A histidine on a loop, flanked by acidic residues on one side and a hydrophobic stretch of helix on the other, was the landmark of this binding site. It belonged to the target, a bacterial HEAT repeat domain-containing protein, of which the sequence shown may be one domain.

Target sequence: MDRRNVKNIIDALAIHQDPDSIRVLNEVGTNSSIDEVREMTSRALVKKNVHDSLEVVISNQGKGINDLSTLVAMSTINELLALEDKTEAIKILEDTVENHSEEVVRDNARSVKALMALSC

Starting minibinder of 71 residues: NNAADLSPAERREYRRIFTAMRRTAIEIIREERRKLKKYRHGSKKLRRFIREELRIAQFILRNADEGLAQL

The two are predicted to dock like this:
Amino acid sequence: MDRRNVKNIIDALAIHQDPDSIRVLNEVGTNSSIDEVREMTSRALVKKNVHDSLEVVISNQGKGINDLSTLVAMSTINELLALEDKTEAIKILEDTVENHSEEVVRDNARSVKALMALSC
Amino acid sequence: NNAADLSPAERREYRRIFTAMRRTAIEIIREERRKLKKYRHGSKKLRRFIREELRIAQFILRNADEGLAQL
């Protein structure tokens, strides 16, 4: 019963487009002492593809964001908060604020940029 | 398949997992509700996305509470 509930949570976290969901999935699922939980987590992360999208966006200095759907772009922008190199992330956010065609994506980029500035 | 099959160590780990997931779900619910207020006049597509994210977080919370109740 509780194994079913853990599976439901891991699957839901993997499709949720929030940095806290990804962080929790890594911290609690990937590092779990229970083999089944680690396996569920590994499968969920492979399907999520967030890391690959983030790497593409960073490699292209943000230009790849315009090729992403609005929903994926917002999720990728949220992932920039987790980067250790804040300087590169801020440059990507600034480009997105100035150049992205969708206002909601630009607005999210402004919010994430502001949060990063406070943590510096 | 139920709590009776769990070792004491496994039970403690599942409690840790469900407790962390519950806390995270509550935080996400709060944030998605804030976004619904901010974008109350946003596109139908955007508002549907935010509502779907809220629904997912509520599903996580429900499953975490159910899991804890079985331990």
């Amino acid at each position: 019963m509780d194994r079913r509930n853990v599976k439901n949570i891991i699957d839901a976290l993997a499709i949720h487009q929030d940095p806290d969901s990804i962080r929790v999935l890594n911290e609690v699922g990937t590092n779990s002492s229970i083999d089944e939980v680690r396996e569920m987590t590994s499968r969920a992360l492979v399907k999520k593809n967030v890391h690959d999208s983030l790497e593409v966006v960073i490699s292209n200095q943000g230009k790849g964001i315009n090729d992403l759907s609005t929903l994926v772009a917002m999720s990728t922008i949220n992932e920039l908060l987790a980067l250790e190199d804040k300087t590169e992330a801020i440059k990507i956010l600034e480009d997105t604020v100035e150049n992205h065609s969708e206002e909601v994506v630009r607005d999210n980029a402004r919010s994430v940029k502001a949060l990063m500035a406070l943590s510096c | 398949n139920n709590a009776a099959d769990l070792s004491p160590a496994e039970r403690r780990e599942y409690r840790r997992i469900f407790t962390a997931m519950r806390r995270t779900a509550i935080e996400i619910i709060r944030e998605e509700r804030r976004k619904l207020k901010k974008y109350r006049h946003g596109s139908k597509k955007l508002r549907r996305f935010i509502r779907e994210e809220l629904r997912i977080a509520q599903f996580i919370l429900r499953n975490a509470d159910e899991g804890l109740a079985q331990l």

All structures and binding effects described here were computed, not measured.

The binder met the target with two helices. Helix 1 lay across a hydrophobic surface that included the target's V6, I9, L13, V24 and V28. Helix 2 followed the target from its landmark H16 down to its N-terminus. Each variant was made from the running best and compared with it, and replacements always refer to binder positions.

## Variant 1: N1V+Q70W

N1V+Q70W, when placed in the starting design, shifted predicted binding unfavorably. The binder's N-terminal N1 had only grazed target M1, while Q70, at the end of helix 2, had rested on M1 and hydrogen-bonded to target N5 and the D2 backbone. The variant could not be placed reliably on the target, so its contacts were unknown and neither replacement could be singled out.

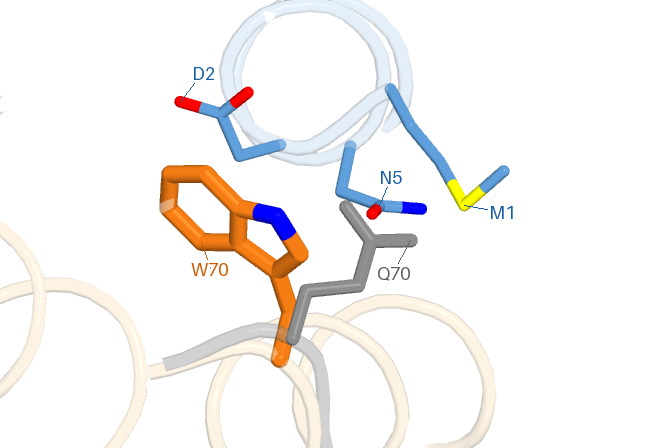
Q70W near target M1, D2 and N5, with the old side chain in gray, the new one in orange and target residues in blue. Only one of the repeated predictions is pictured each time, with dashes for its possible hydrogen bonds; the description keeps to bonds found in a majority of the models.

## Variant 2: I28L

The thing to know about I28L is that it strengthened the modelled interaction. Isoleucine at this helix 1 position had lain against target H16, and leucine reached D18 as well. Leucine branches farther from the backbone, which may have fitted it better to the target loop. I28L was carried forward.

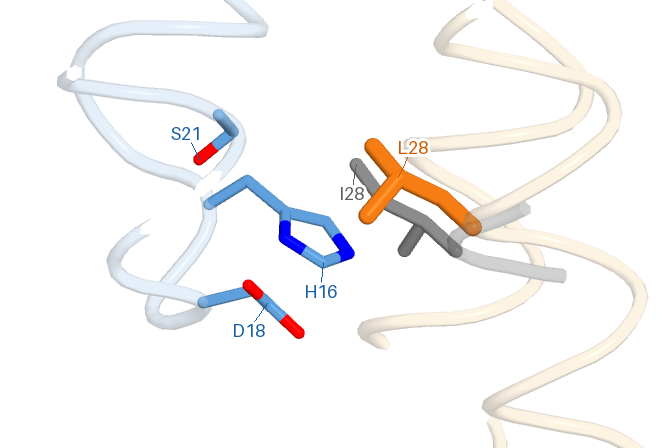
I28L beside target H16, D18 and S21.

## Variant 3: L28M+E31K

Checked in silico, L28M+E31K looked like a large upgrade. The longer, flexible methionine kept target H16 and D18 and added D20 and S21. One turn along helix 1, E31 had hardly met target D18, whereas lysine formed salt bridges with both D18 and D20. Wider packing and a charge complementary to this acidic patch probably both helped, though their shares could not be separated. Both replacements were kept.

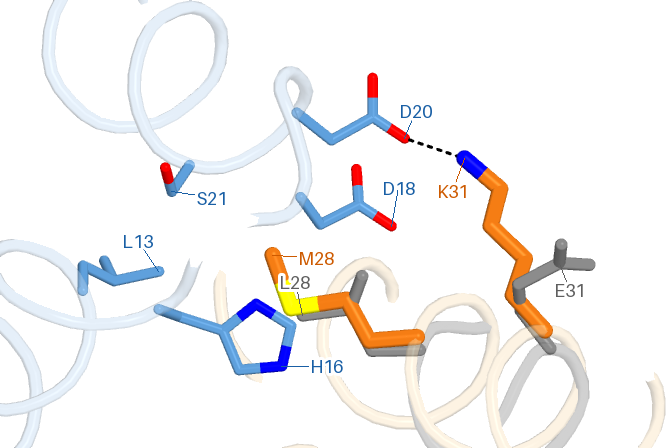
L28M+E31K among target L13, H16, D18, D20 and S21.

## Variant 4: N63Q

The binder with N63Q roughly matched the running best in predicted binding. On helix 2, either amide hydrogen-bonded to target N5 and N8 and lay against N8 and I9, although glutamine gave up the packing on N5. The extra length apparently offered nothing, and N63 stayed.

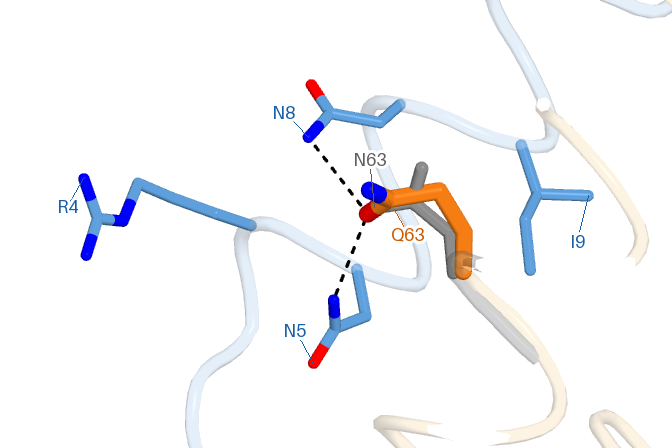
N63Q facing target N5, N8 and I9.

## Variant 5: M21F

Placed in the running best, M21F shifted computed binding favorably. In that design, methionine on helix 1 had touched target I9 and V28. Phenylalanine kept both and added I10, L13 and V24, suggesting that a broad, rigid ring filled this hydrophobic hollow more completely. F21 joined the running best.

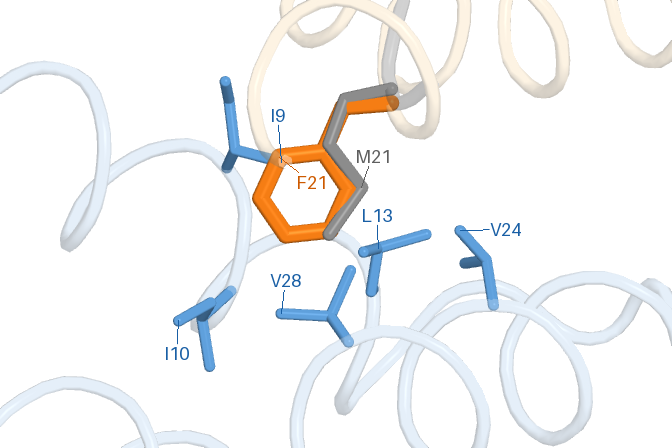
M21F among target I9, I10, L13, V24 and V28.

## Variant 6: I60F

The main point about I60F is that it greatly weakened the predicted interaction. Isoleucine on helix 2 had nestled against target I9, A12 and L13, and phenylalanine lost A12. The binder's F59 also lost target A12, and its F21 lost target I10. The ring probably crowded an already filled space and displaced its neighbours, and I60 was retained.

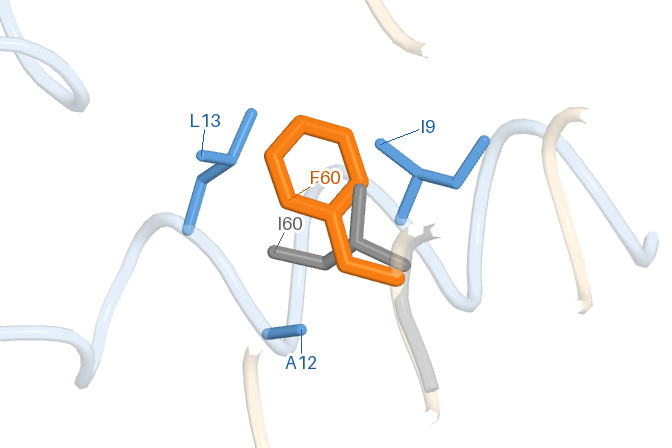
I60F against target I9, A12 and L13.

## Variant 7: A20Y+E53I

In silico, A20Y+E53I looked like a severe downgrade. On helix 1, A20 had skimmed target V24, E27 and V28; tyrosine pressed against them and hydrogen-bonded to R23. On helix 2, isoleucine still touched target H16 but lost the hydrogen bonds that E53 had made to H16 and the Q17 backbone.

Elsewhere, binder Y14 gained target V37, but binder F21 lost target I10 and binder M28 lost target H16 and D18. Crowding at position 20, lost bonds at 53, or both could have been responsible. The pair was dropped.

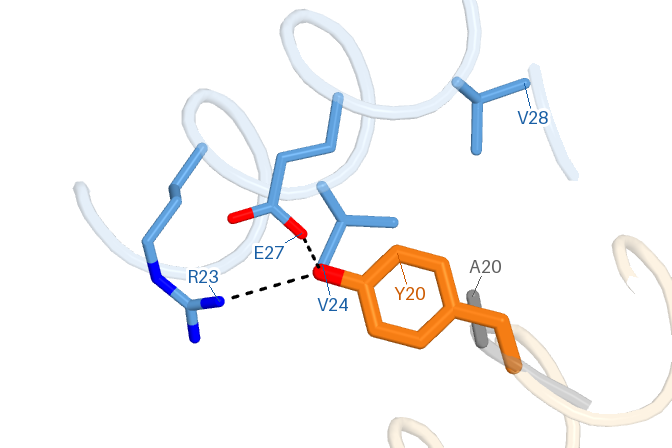
A20Y beside target R23, V24, E27 and V28.

## Variant 8: T24Y

The binder with T24Y was predicted to bind about as well as the running best. Threonine on helix 1 had contacted target D20 and V24 and hydrogen-bonded to R23. Tyrosine exchanged that bond for one to target H16 and added packing on L13, H16 and S21. However, binder M28 lost target D20 and S21, and binder K31 lost its salt bridge to D20. Gains and losses seemed to cancel, and T24 stayed.

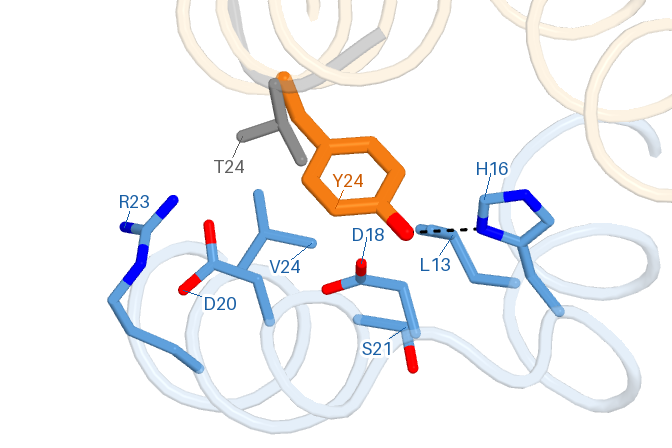
T24Y among target L13, H16, D20, S21, R23 and V24.

## Variant 9: L71Y

L71Y, introduced into the running best, left predicted binding about where it was. The binder's C-terminal leucine had leaned on target M1, while tyrosine only brushed D2 and R3. This contact between chain ends probably mattered little, and the replacement was not kept.

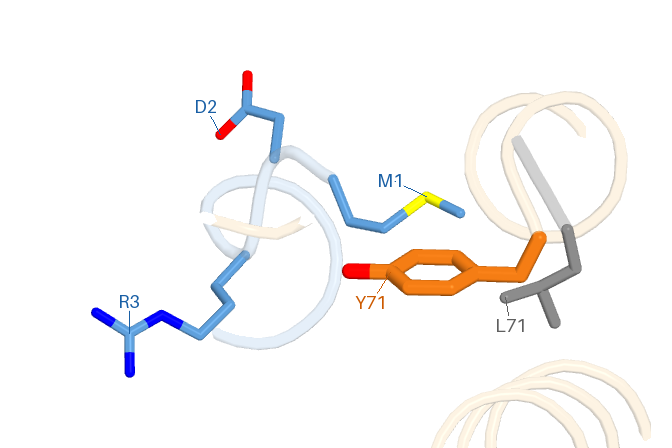
L71Y near target M1, D2 and R3.

## Variant 10: E27Y+M28A

What stood out about E27Y+M28A was that it weakened the computed interaction. Binder position 27 scarcely reached target D20 with either side chain. Next to it on helix 1, methionine had spanned target H16, D18, D20 and S21, whereas alanine only grazed H16. That lost packing was the likelier cause, despite new contacts from binder D5 to target M1 and binder Y14 to target V37. Neither replacement was kept.

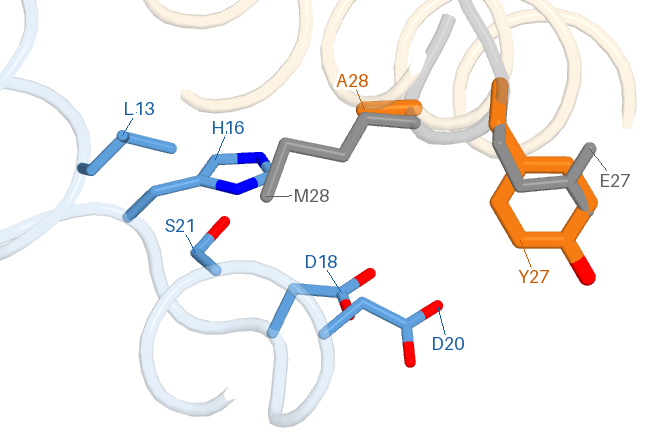
E27Y+M28A near target H16, D18, D20 and S21.

## Variant 11: Y14V+E53L

When modelled, Y14V+E53L looked like a downgrade. Y14 on helix 1 had covered target M1, V6 and I34, and the shorter valine reached only M1. Leucine at 53 preserved the packing on target H16 and Q17 and the bond from its own backbone to H16, but its side chain could not hydrogen-bond. Binder N63 and Q70 also lost contacts, with target N5 and D2 respectively. Either replacement could have contributed, and both were discarded.

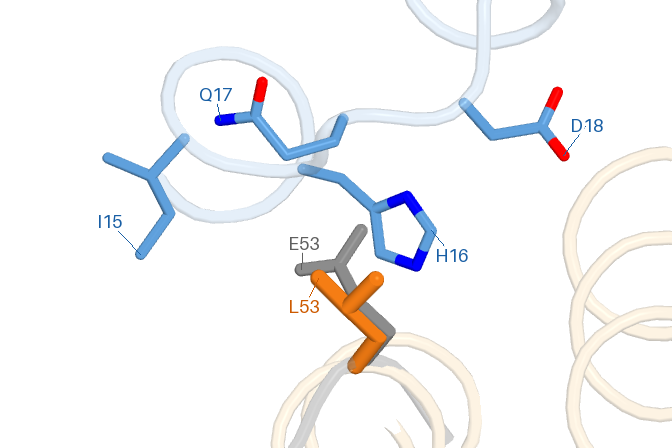
E53L beside target I15, H16, Q17 and D18.

## Variant 12: Q70K

The binder with Q70K came out about level with the running best in predicted binding. Lysine gave up glutamine's packing on target M1 and its hydrogen bonds to N5 and the D2 backbone, instead lying against D2 and forming a salt bridge with it. Either the exchange was even or this position contributed little. Q70 remained.

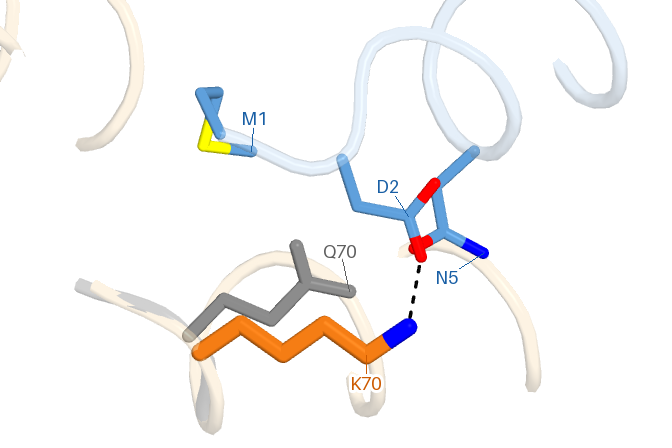
Q70K near target M1, D2 and N5.

## Variant 13: I60Y

I60Y, when placed in the running best, shifted predicted binding sharply for the worse. Tyrosine touched target I9, A12 and L13 just as isoleucine had, so its own contacts did not explain the result. As with I60F, however, binder F21 lost target I10, again suggesting that a ring here disturbed the adjacent packing. I60 stayed.

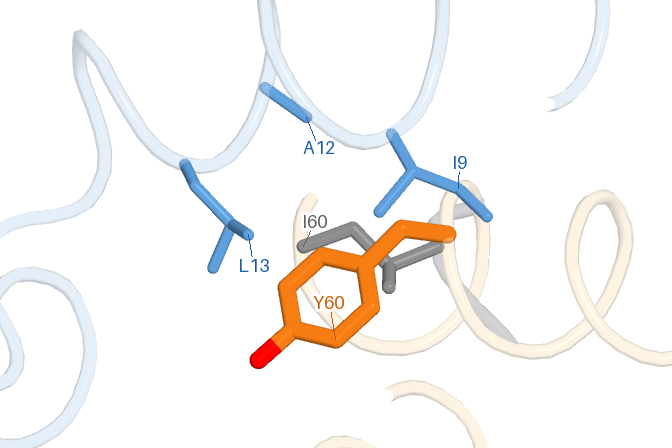
I60Y against target I9, A12 and L13.

## Variant 14: A20N+F21L

The thing to know about A20N+F21L is that it weakened the modelled interaction. Asparagine hydrogen-bonded to target E27, which alanine had only skimmed. Leucine kept target I9 and V28 but lost the ring's contacts with I10, L13 and V24, and the backbone of binder E53 lost its bond to target H16. An underfilled hollow was a plausible cause, although A20N may have shared the blame. The pair was set aside.

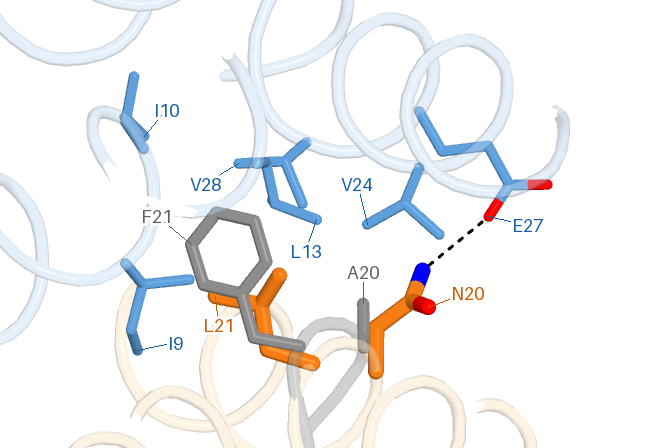
A20N+F21L among target I9, I10, L13, V24, E27 and V28.

## Variant 15: E13N+I56Y

Checked computationally, E13N+I56Y looked like a step down. On helix 1, asparagine kept glutamate's contact with target I34 and moved the hydrogen bond from S32 to S33. On helix 2, I56 had fitted against target A12, I15 and H16, whereas tyrosine met only I15. Poorer packing at 56 seemed the likelier explanation, but it was not tested alone. Neither replacement was carried forward.

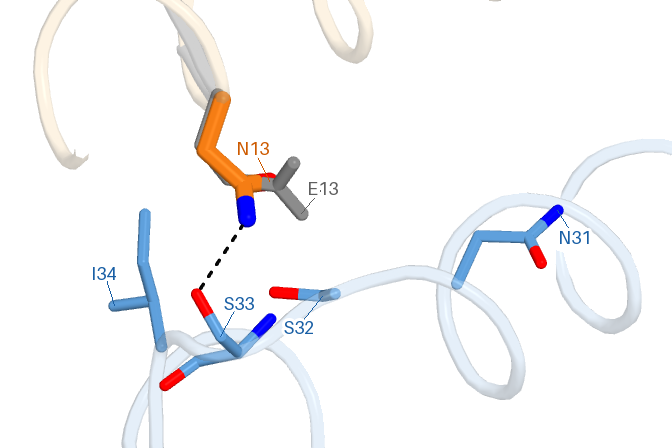
E13N beside target S32, S33 and I34.

## Variant 16: Q70Y

The binder with Q70Y was computed to roughly match the running best. Tyrosine lost glutamine's contacts with target M1 and N5 and hardly reached D2. Meanwhile, binder Y14 gained target D2, and binder N63 lost its packing on target N5. Together with Q70K, this suggested that the hydrogen bonds of Q70 were dispensable. The running best was unchanged.

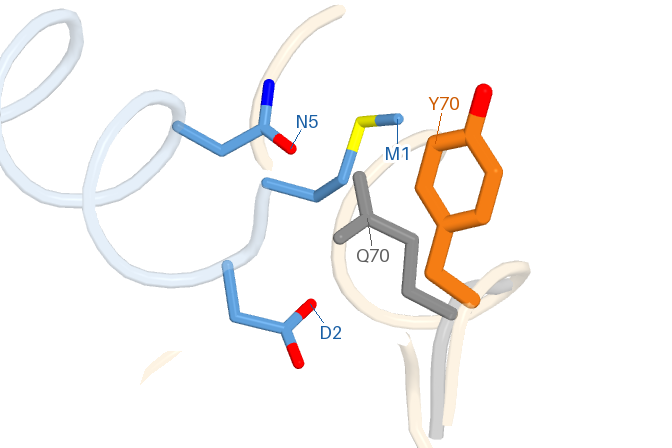
Q70Y near target M1, D2 and N5.

## Variant 17: E53K

Placed in the running best, E53K moved predicted binding in an unfavorable direction. Lysine lay against target H16 and bonded to its backbone, but did not reproduce glutamate's hydrogen-bond network with H16 and Q17. Binder M28 also slipped off target D18 and D20. Like isoleucine and leucine, lysine cannot accept hydrogen bonds with its side chain, which may be what this loop required. E53 was retained.

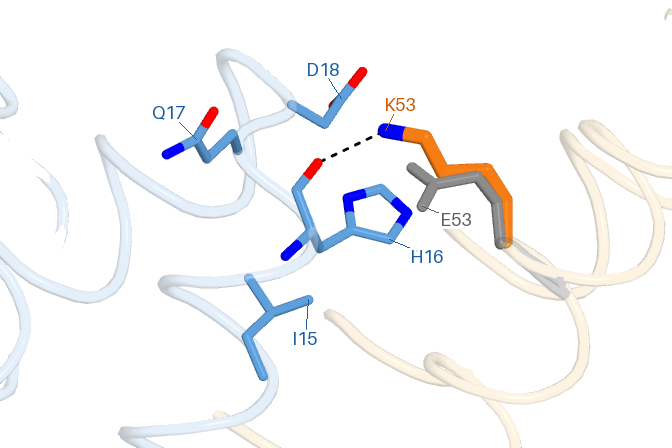
E53K beside target I15, H16, Q17 and D18.

## Variant 18: A20W

The key point about A20W is that it greatly weakened the predicted interaction. Tryptophan pressed on target E27 and V28, which alanine had only brushed, while binder F21 lost target I10, as it had with A20Y+E53I. A bulky side chain here probably propped helix 1 away from the hydrophobic surface. A20 stayed.

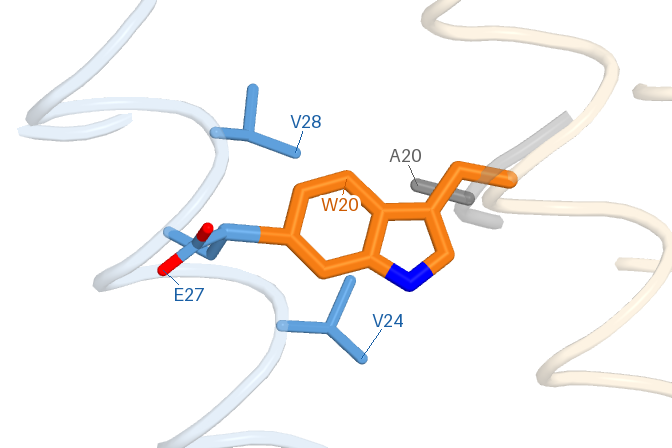
A20W against target V24, E27 and V28.

## Variant 19: E32D+K45H

In silico, E32D+K45H looked like an upgrade. E32 on helix 1 had held its negative charge close to target D18. The shorter aspartate hydrogen-bonded to target H16 instead, and binder M28 gained contact with target L13. Position 45 on helix 2 made no lasting target contact as either residue. Eased repulsion and the new bond pointed to E32D, although the pair was never separated. Both were kept.

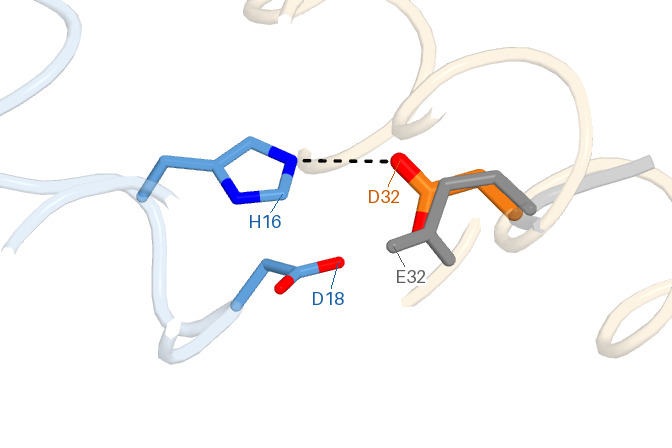
E32D beside target H16 and D18.

## The resulting design

Variant 19 was the overall best, with far better predicted binding than the start and a confidently modelled interface. It carried M21F+I28M+E31K+E32D+K45H.

Final sequence: NNAADLSPAERREYRRIFTAFRRTAIEMIRKDRRKLKKYRHGSKHLRRFIREELRIAQFILRNADEGLAQL

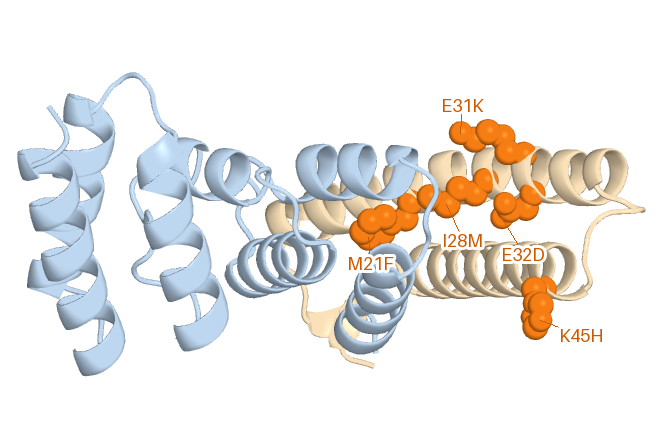
The whole final complex, with the target in pale blue, the binder in pale orange and side chains that differ from the start as orange spheres.

## What this target wants

On the target's hydrophobic surface, the predictions favored side chains sized to the available space. Phenylalanine suited binder position 21, where it spanned target I9, I10, L13, V24 and V28, with alanine at binder position 20 and isoleucine at 60. Aromatic rings at 20 or 60 were the clearest thing to avoid: every large predicted loss included one, along with the separation of binder F21 from target I10. Paired replacements gave more tentative support to keeping binder Y14 and I56.

Around target H16 and the acidic D18 and D20, the predictions favored a binder with a hydrogen-bond-accepting glutamate at 53, a long, flexible methionine at 28, a positive lysine at 31 and a short aspartate at 32, the last three judged in pairs of replacements. Variants that removed the carboxylate at 53 or cut 28 back to alanine fared worse. Single replacements at binder positions 24, 63, 70 and 71 made little difference. Across the site, the predictions favored new contacts that left the neighbouring packing intact.